Client: The target is the phage gp6-like head-tail connector protein.

Target sequence: MVSLEEVKLYLKVEHDEEDDLLEQLMEASHQLCEAILRQTSDSDVLKTAVLYGVAYLYEHREVANHKELKETLYHLLLAERKDVF

Starting minibinder: HNGLSREELERILRILRRINRGGREAFKALVKAIREAMEIVERAKEREGGKSKRLSRLWKILLKIKFAIIEGQIKFQLAVSRATRLTKRMMQ

Folding the sequences together gives this model.
């Protein structure tokens, strides 16, 4: 879905020292977005939301609390959210 | 000096790398497991036409567990990253 190269370009990260961290944040963001959507997707909206999540987590990596992220992702993904149950 | 030798800092860094690898695999397994559980409940709800309040309640609890797993993964990975960065700075 989203590649490490796309993430590094988006964040303007020009080194490889944090590739493992970035990959883990990409995985976490993708899982969080899919949990909000309640489905898998390959839409551009999902890609944008995943990138936003990675950027948010990376920019706030020194902070212990990220509770605003889930609300923002929920808003971004709401129009595509599958009605289940 | 701050009470830790370079050799002790290097050992902590190796331990943190081990923790990082183990945690990544563990959270991957937890996400897979909760997804499987939710799929079982979804199929049961489809068989009943979506009318069981017990199945809907169970599904929502499983979804909460899924969010807790993902949020725990995020907290874990960032904390390990912070500890790793600090350990490396102390080795200067």
């Amino acid at each position: 879905m989203v590649s490490l190269e796309e993430v590094k370009l988006y964040l303007k990260v020009e080194h490889d020292e944090e590739d493992d961290l970035l990959e883990q944040l990409m995985e976490a963001s993708h899982q969080l977005c899919e949990a909000i959507l309640r489905q898998t997707s390959d839409s551009d909206v999902l890609k944008t939301a995943v990138l936003y999540g990675v950027a948010y987590l990376y920019e706030h990596r020194e902070v212990a609390n990220h509770k605003e992220l889930k609300e923002t992702l929920y808003h971004l993904l709401l129009a595509e959210r599958k009605d289940v149950f | 000096h701050n009470g830790l030798s370079r050799e002790e800092l290097e050992r902590i860094l190796r331990i943190l790398r081990r923790i990082n690898r183990g945690g990544r695999e563990a959270f991957k397994a937890l996400v897979k497991a909760i997804r499987e559980a939710m799929e079982i409940v979804e199929r049961a709800k489809e068989r009943e036409g979506g009318k069981s309040k017990r199945l809907s309640r169970l599904w929502k609890i499983l979804l909460k567990i899924k969010f807790a797993i993902i949020e725990g993964q995020i907290k874990f990975q960032l904390a390990v990253s912070r500890a790793t960065r600090l350990t490396k700075r102390m080795m200067q």

Consultant: All structures and binding changes discussed here are computed predictions, not experimental observations.

Client: How does the binder fare with K45->T/R82->Q?

Consultant: It ranks far worse than the start. Originally, K45 rests against target F85, while R82 hydrogen-bonds to the backbone of target R61 and touches E62. The variant has no reliable predicted placement, and neither substitution can be blamed alone.

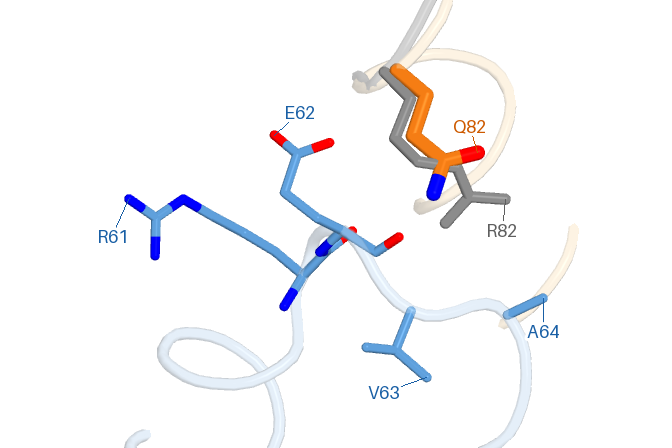
R82->Q overlaid on the earlier pose near target R61, E62, V63 and A64, with the old side chain gray, the new orange and target residues blue. Each close-up shows one of several predicted models, with close polar atoms joined by dashes; the discussion ignores those that don't recur across predictions.

Client: What about I74->A/Q77->F?

Consultant: That scores far below the start. I74 ordinarily sits against target A28 and L57, and Q77 hydrogen-bonds to target Q24. The new pose is uncertain, but alanine may leave a hydrophobic gap, and phenylalanine may crowd its neighbors.

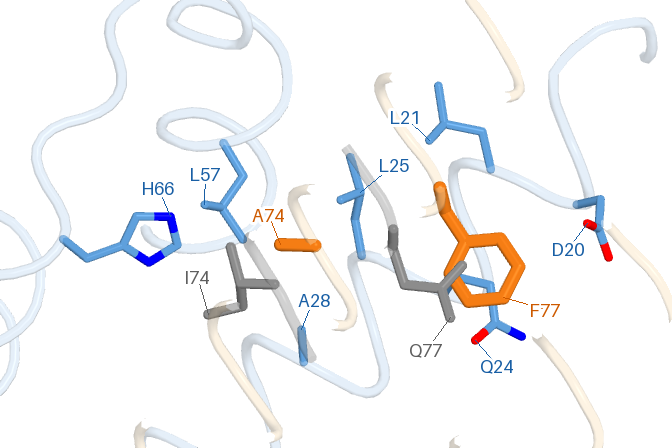
I74->A/Q77->F near target Q24, A28 and L57.

Client: And K66->F/I74->H?

Consultant: Predicted affinity is far lower than the start's, with no dependable pose. Polar histidine may suit target A28 and L57 poorly, though replacing K66, which lies against target A35, could also matter.

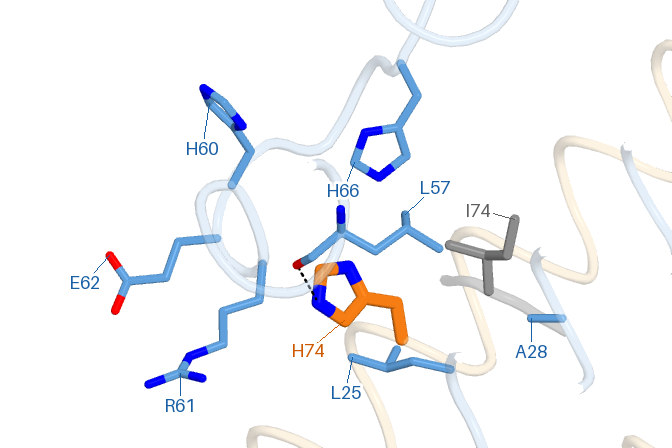
I74->H among target L25, A28, L57 and H66.

Client: What does Q73->H do?

Consultant: It ranks better and becomes the current lead. Q73, on the binder's second helix, has no stable target contact, whereas histidine hydrogen-bonds to target Q24. Binder R85 also gains a salt bridge to target E18. These gains appear to outweigh the polar contacts lost by binder N20 and R24.

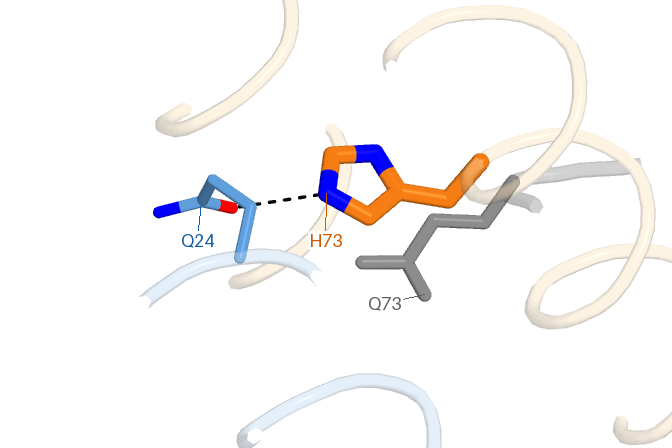
Q73->H beside target Q24.

Client: Suppose we add K32->E/Q77->A?

Consultant: This variant outperforms the current lead in silico, and both substitutions carry forward. Position 32 has no lasting target contact either way, and alanine at 77 still touches target Q24. Binder N20 regains its hydrogen bond to Q24, and binder R24 its salt bridge to target E23. A smaller residue at 77 may leave neighbors more room, but its effect is not isolated.

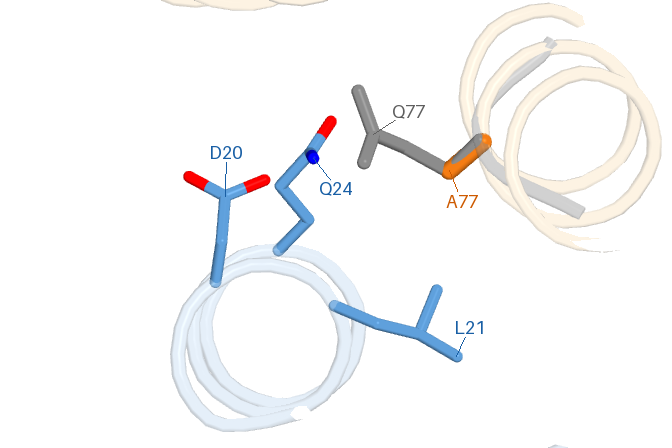
Q77->A near target D20, L21 and Q24.

Client: How about E71->D?

Consultant: It scores about level with the current lead, so E71 stays. The shorter acid exchanges a salt bridge with target K70 for a hydrogen bond to target H66, apparently an even trade.

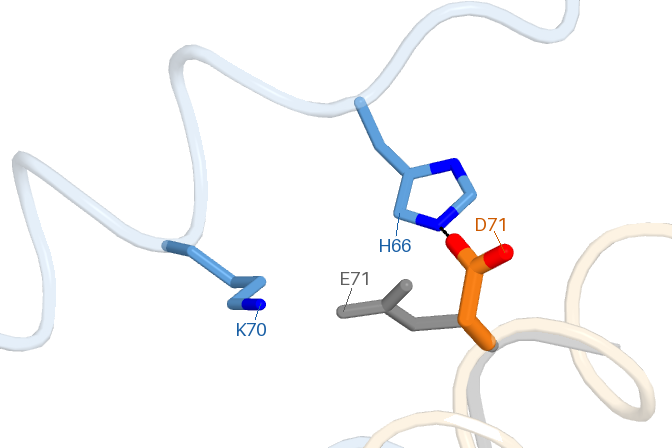
E71->D with target H66 and K70.

Client: And L63->M/H73->Q?

Consultant: The pair is computed to be unfavorable. Position 63 only grazes the target with either residue, while glutamine at 73 gives up the hydrogen bond to target Q24. That fits histidine's earlier benefit, although methionine may contribute to the drop.

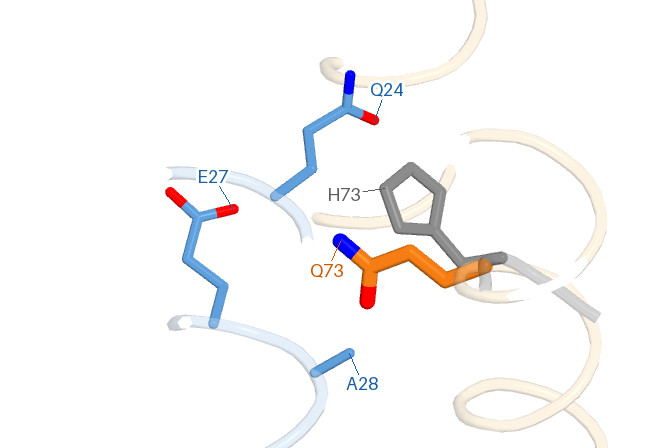
H73->Q near target Q24, E27 and A28.

Client: What happens with F67->M/I74->V?

Consultant: It underperforms the current lead in silico. Methionine keeps F67's contacts with target L32 and K70 but loses A35 and I36. Valine keeps target L57 and meets H66 in place of A28. Both smaller side chains probably fill this surface less completely.

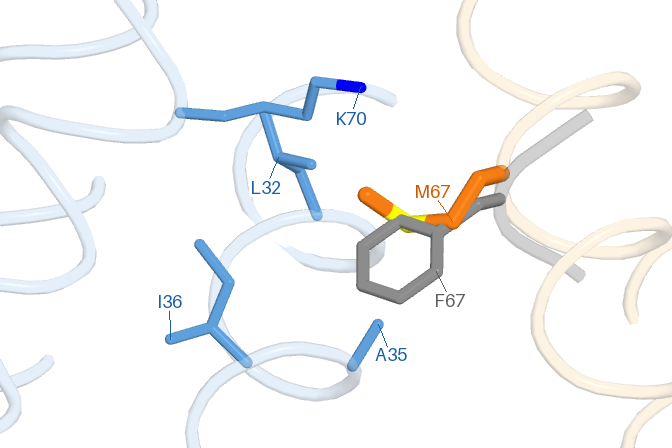
F67->M against target L32, A35, I36 and K70.

Client: Where does I70->W/A77->H rank?

Consultant: Far below the current lead, and its placement is unresolved. I70 nestles among target A28, Q31 and L32, and A77 sits against target Q24. Larger rings plausibly cannot fit between these helices.

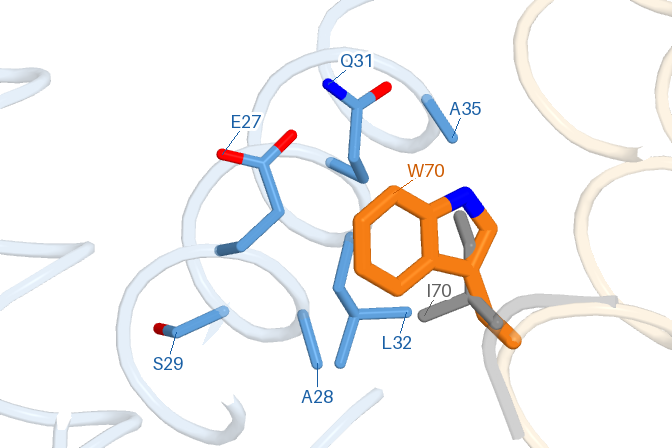
I70->W overlaid on the earlier pose near target A28, Q31 and L32.

Client: What of F67->E/I70->F?

Consultant: Predicted affinity is much lower. Glutamate abandons F67's hydrophobic contacts and merely brushes target K70. Phenylalanine at 70 keeps target A28 and L32 but trades Q31 for L57, and the binder shifts position. Lost packing, added bulk or both could be responsible.

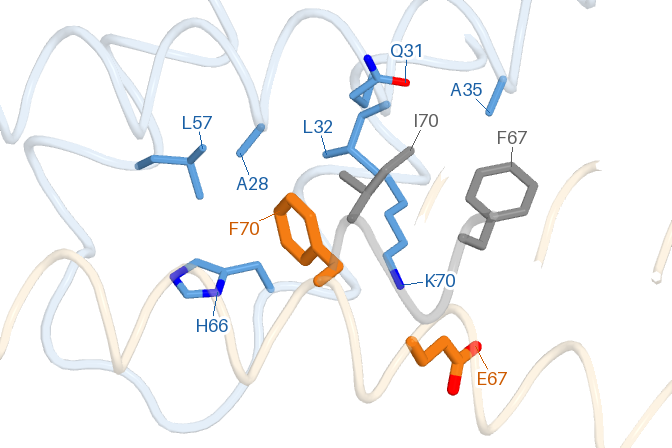
F67->E/I70->F near target A28, L32, L57 and K70.

Client: And F67->D/L78->Y?

Consultant: This scores above the current lead and replaces it. Aspartate swaps hydrophobic packing for a salt bridge with target K70. Tyrosine preserves leucine's contacts with target L25 and R61 and adds a hydrogen bond to the backbone of target L57. A ring tipped with a hydroxyl can serve both roles, though this pair alone cannot assign credit.

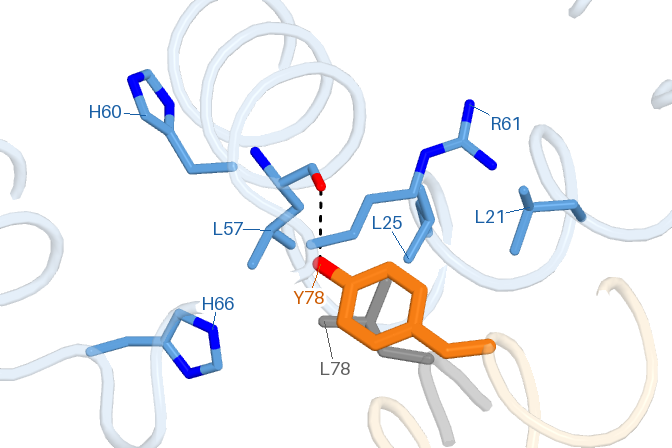
L78->Y among target L25, L57 and R61.

Client: What does Y78->L do on its own?

Consultant: It ranks far worse. Leucine still touches target R61, but the packing with target L25 and the bond to L57's backbone disappear. This isolates tyrosine as a major predicted contributor, at least when the binder carries D67.

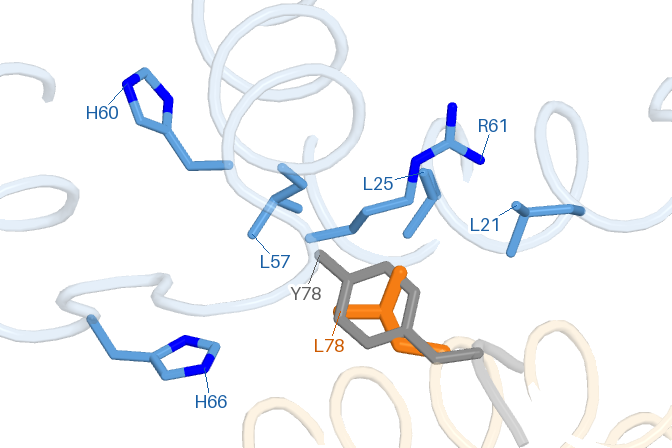
Y78->L with target L25, L57 and R61.

Client: How does D67->N/E71->D compare?

Consultant: It scores below the current lead. Neutral asparagine loses the salt bridge to target K70, while D71 keeps its own but no longer reaches target H66. E71->D made little difference earlier, which points toward the lost charge at 67, but the surrounding binder residues have since changed.

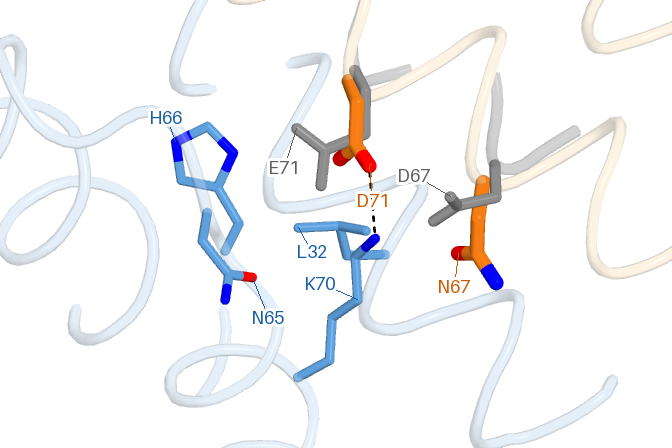
D67->N/E71->D near target L32, H66 and K70.

Client: What about R24->W, on the first helix?

Consultant: Predicted affinity is essentially unchanged, and R24 is retained. Arginine forms salt bridges with target D20, E23 and E27, whereas tryptophan lies against target Q24 and E27. Its packing may compensate, or the bridges may be worth little because water competes for the charges.

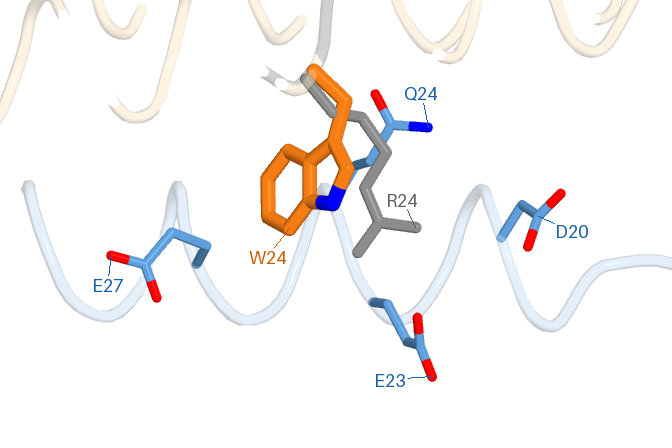
R24->W beside target D20, E23, Q24 and E27.

Client: And H73->S/Y78->E?

Consultant: That is computed to be strongly unfavorable. Serine still hydrogen-bonds to target Q24, though without histidine's packing. Glutamate loses tyrosine's contacts with target L25 and L57 and brings a negative charge close to target E62. Repulsion probably compounds the lost contacts.

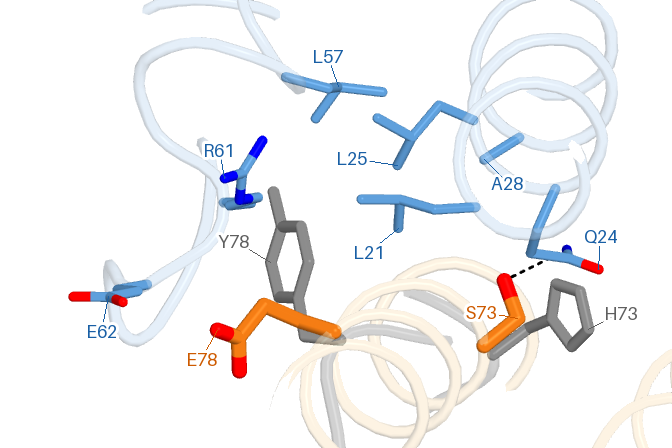
H73->S/Y78->E near target Q24, L25, L57, R61 and E62.

Client: How does I74->V fare alone?

Consultant: It ranks worse than the current lead. Valine retains target L57 and H66 and picks up L25, but loses A28. Binder E71 also loses its polar bonds to target H66 and K70. Isoleucine's extra carbon seems to help seat this stretch of helix.

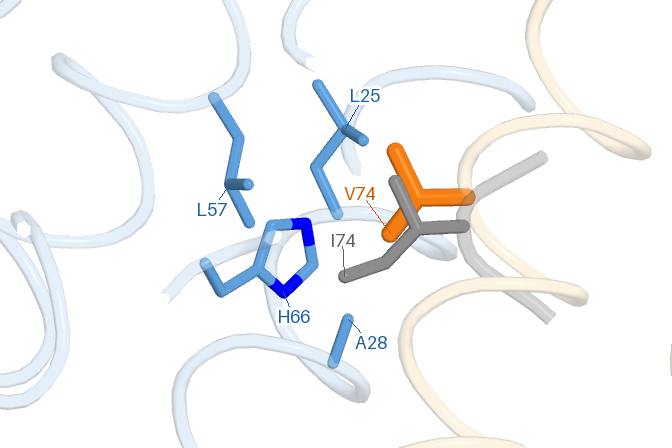
I74->V among target L25, A28, L57 and H66.

Client: And W59->Q/I70->M?

Consultant: It underperforms in silico by a wide margin. Glutamine loses W59's contact with target R38, where an aromatic ring suits arginine's flat, charged group. Methionine touches the same target residues as I70, so the contacts show no clear fault there, although its flexibility could carry a cost.

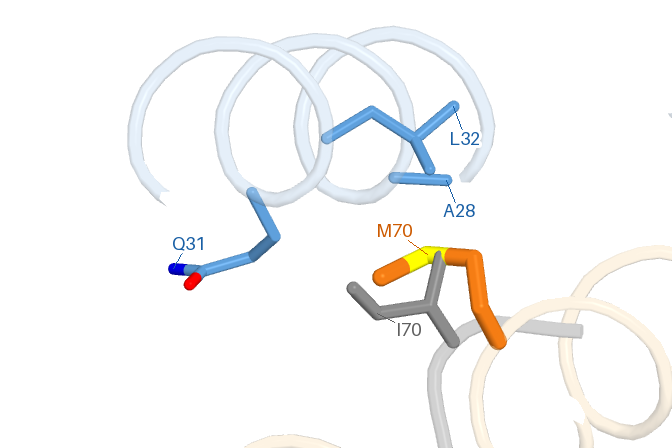
I70->M against target A28, Q31 and L32.

Client: Which design ranks best overall?

Consultant: The one carrying K32->E/F67->D/Q73->H/Q77->A/L78->Y, which scores far above the start and has a confidently predicted interface.

Its sequence: HNGLSREELERILRILRRINRGGREAFKALVEAIREAMEIVERAKEREGGKSKRLSRLWKILLKIKDAIIEGHIKFAYAVSRATRLTKRMMQ

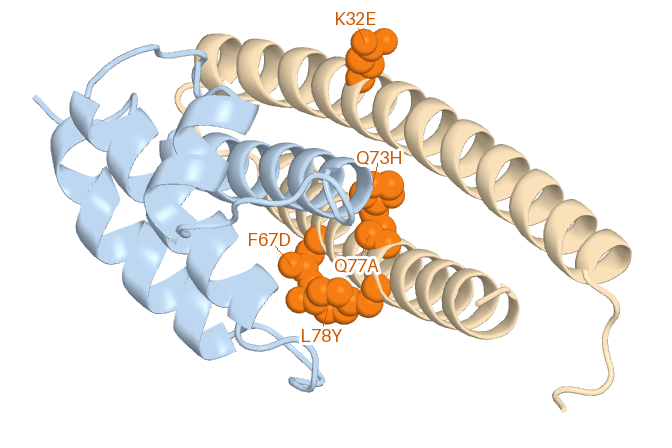
The final complex, with the target pale blue, the binder pale orange and side chains that differ from the start as orange spheres.

Client: So what does this target want from a binder?

Consultant: The predictions favor a closely fitted second helix, with isoleucines at 70 and 74 against the patch formed by target A28, L32 and L57. The clearest gains come from tyrosine at 78, bonding to the backbone of target L57, and histidine at 73, bonding to target Q24.

Around these, the best design has a small residue at 77, acids at 67 and 71 facing target K70, and tryptophan at 59 against target R38, though their individual benefits are less certain. Binder position 24 accepts arginine or tryptophan.

The predictions argue against shrinking I74 or returning Y78 to leucine. On the evidence of paired substitutions, they also disfavor bulky rings at 70 or 77, histidine at 74, and an acid at 78 beside target E62.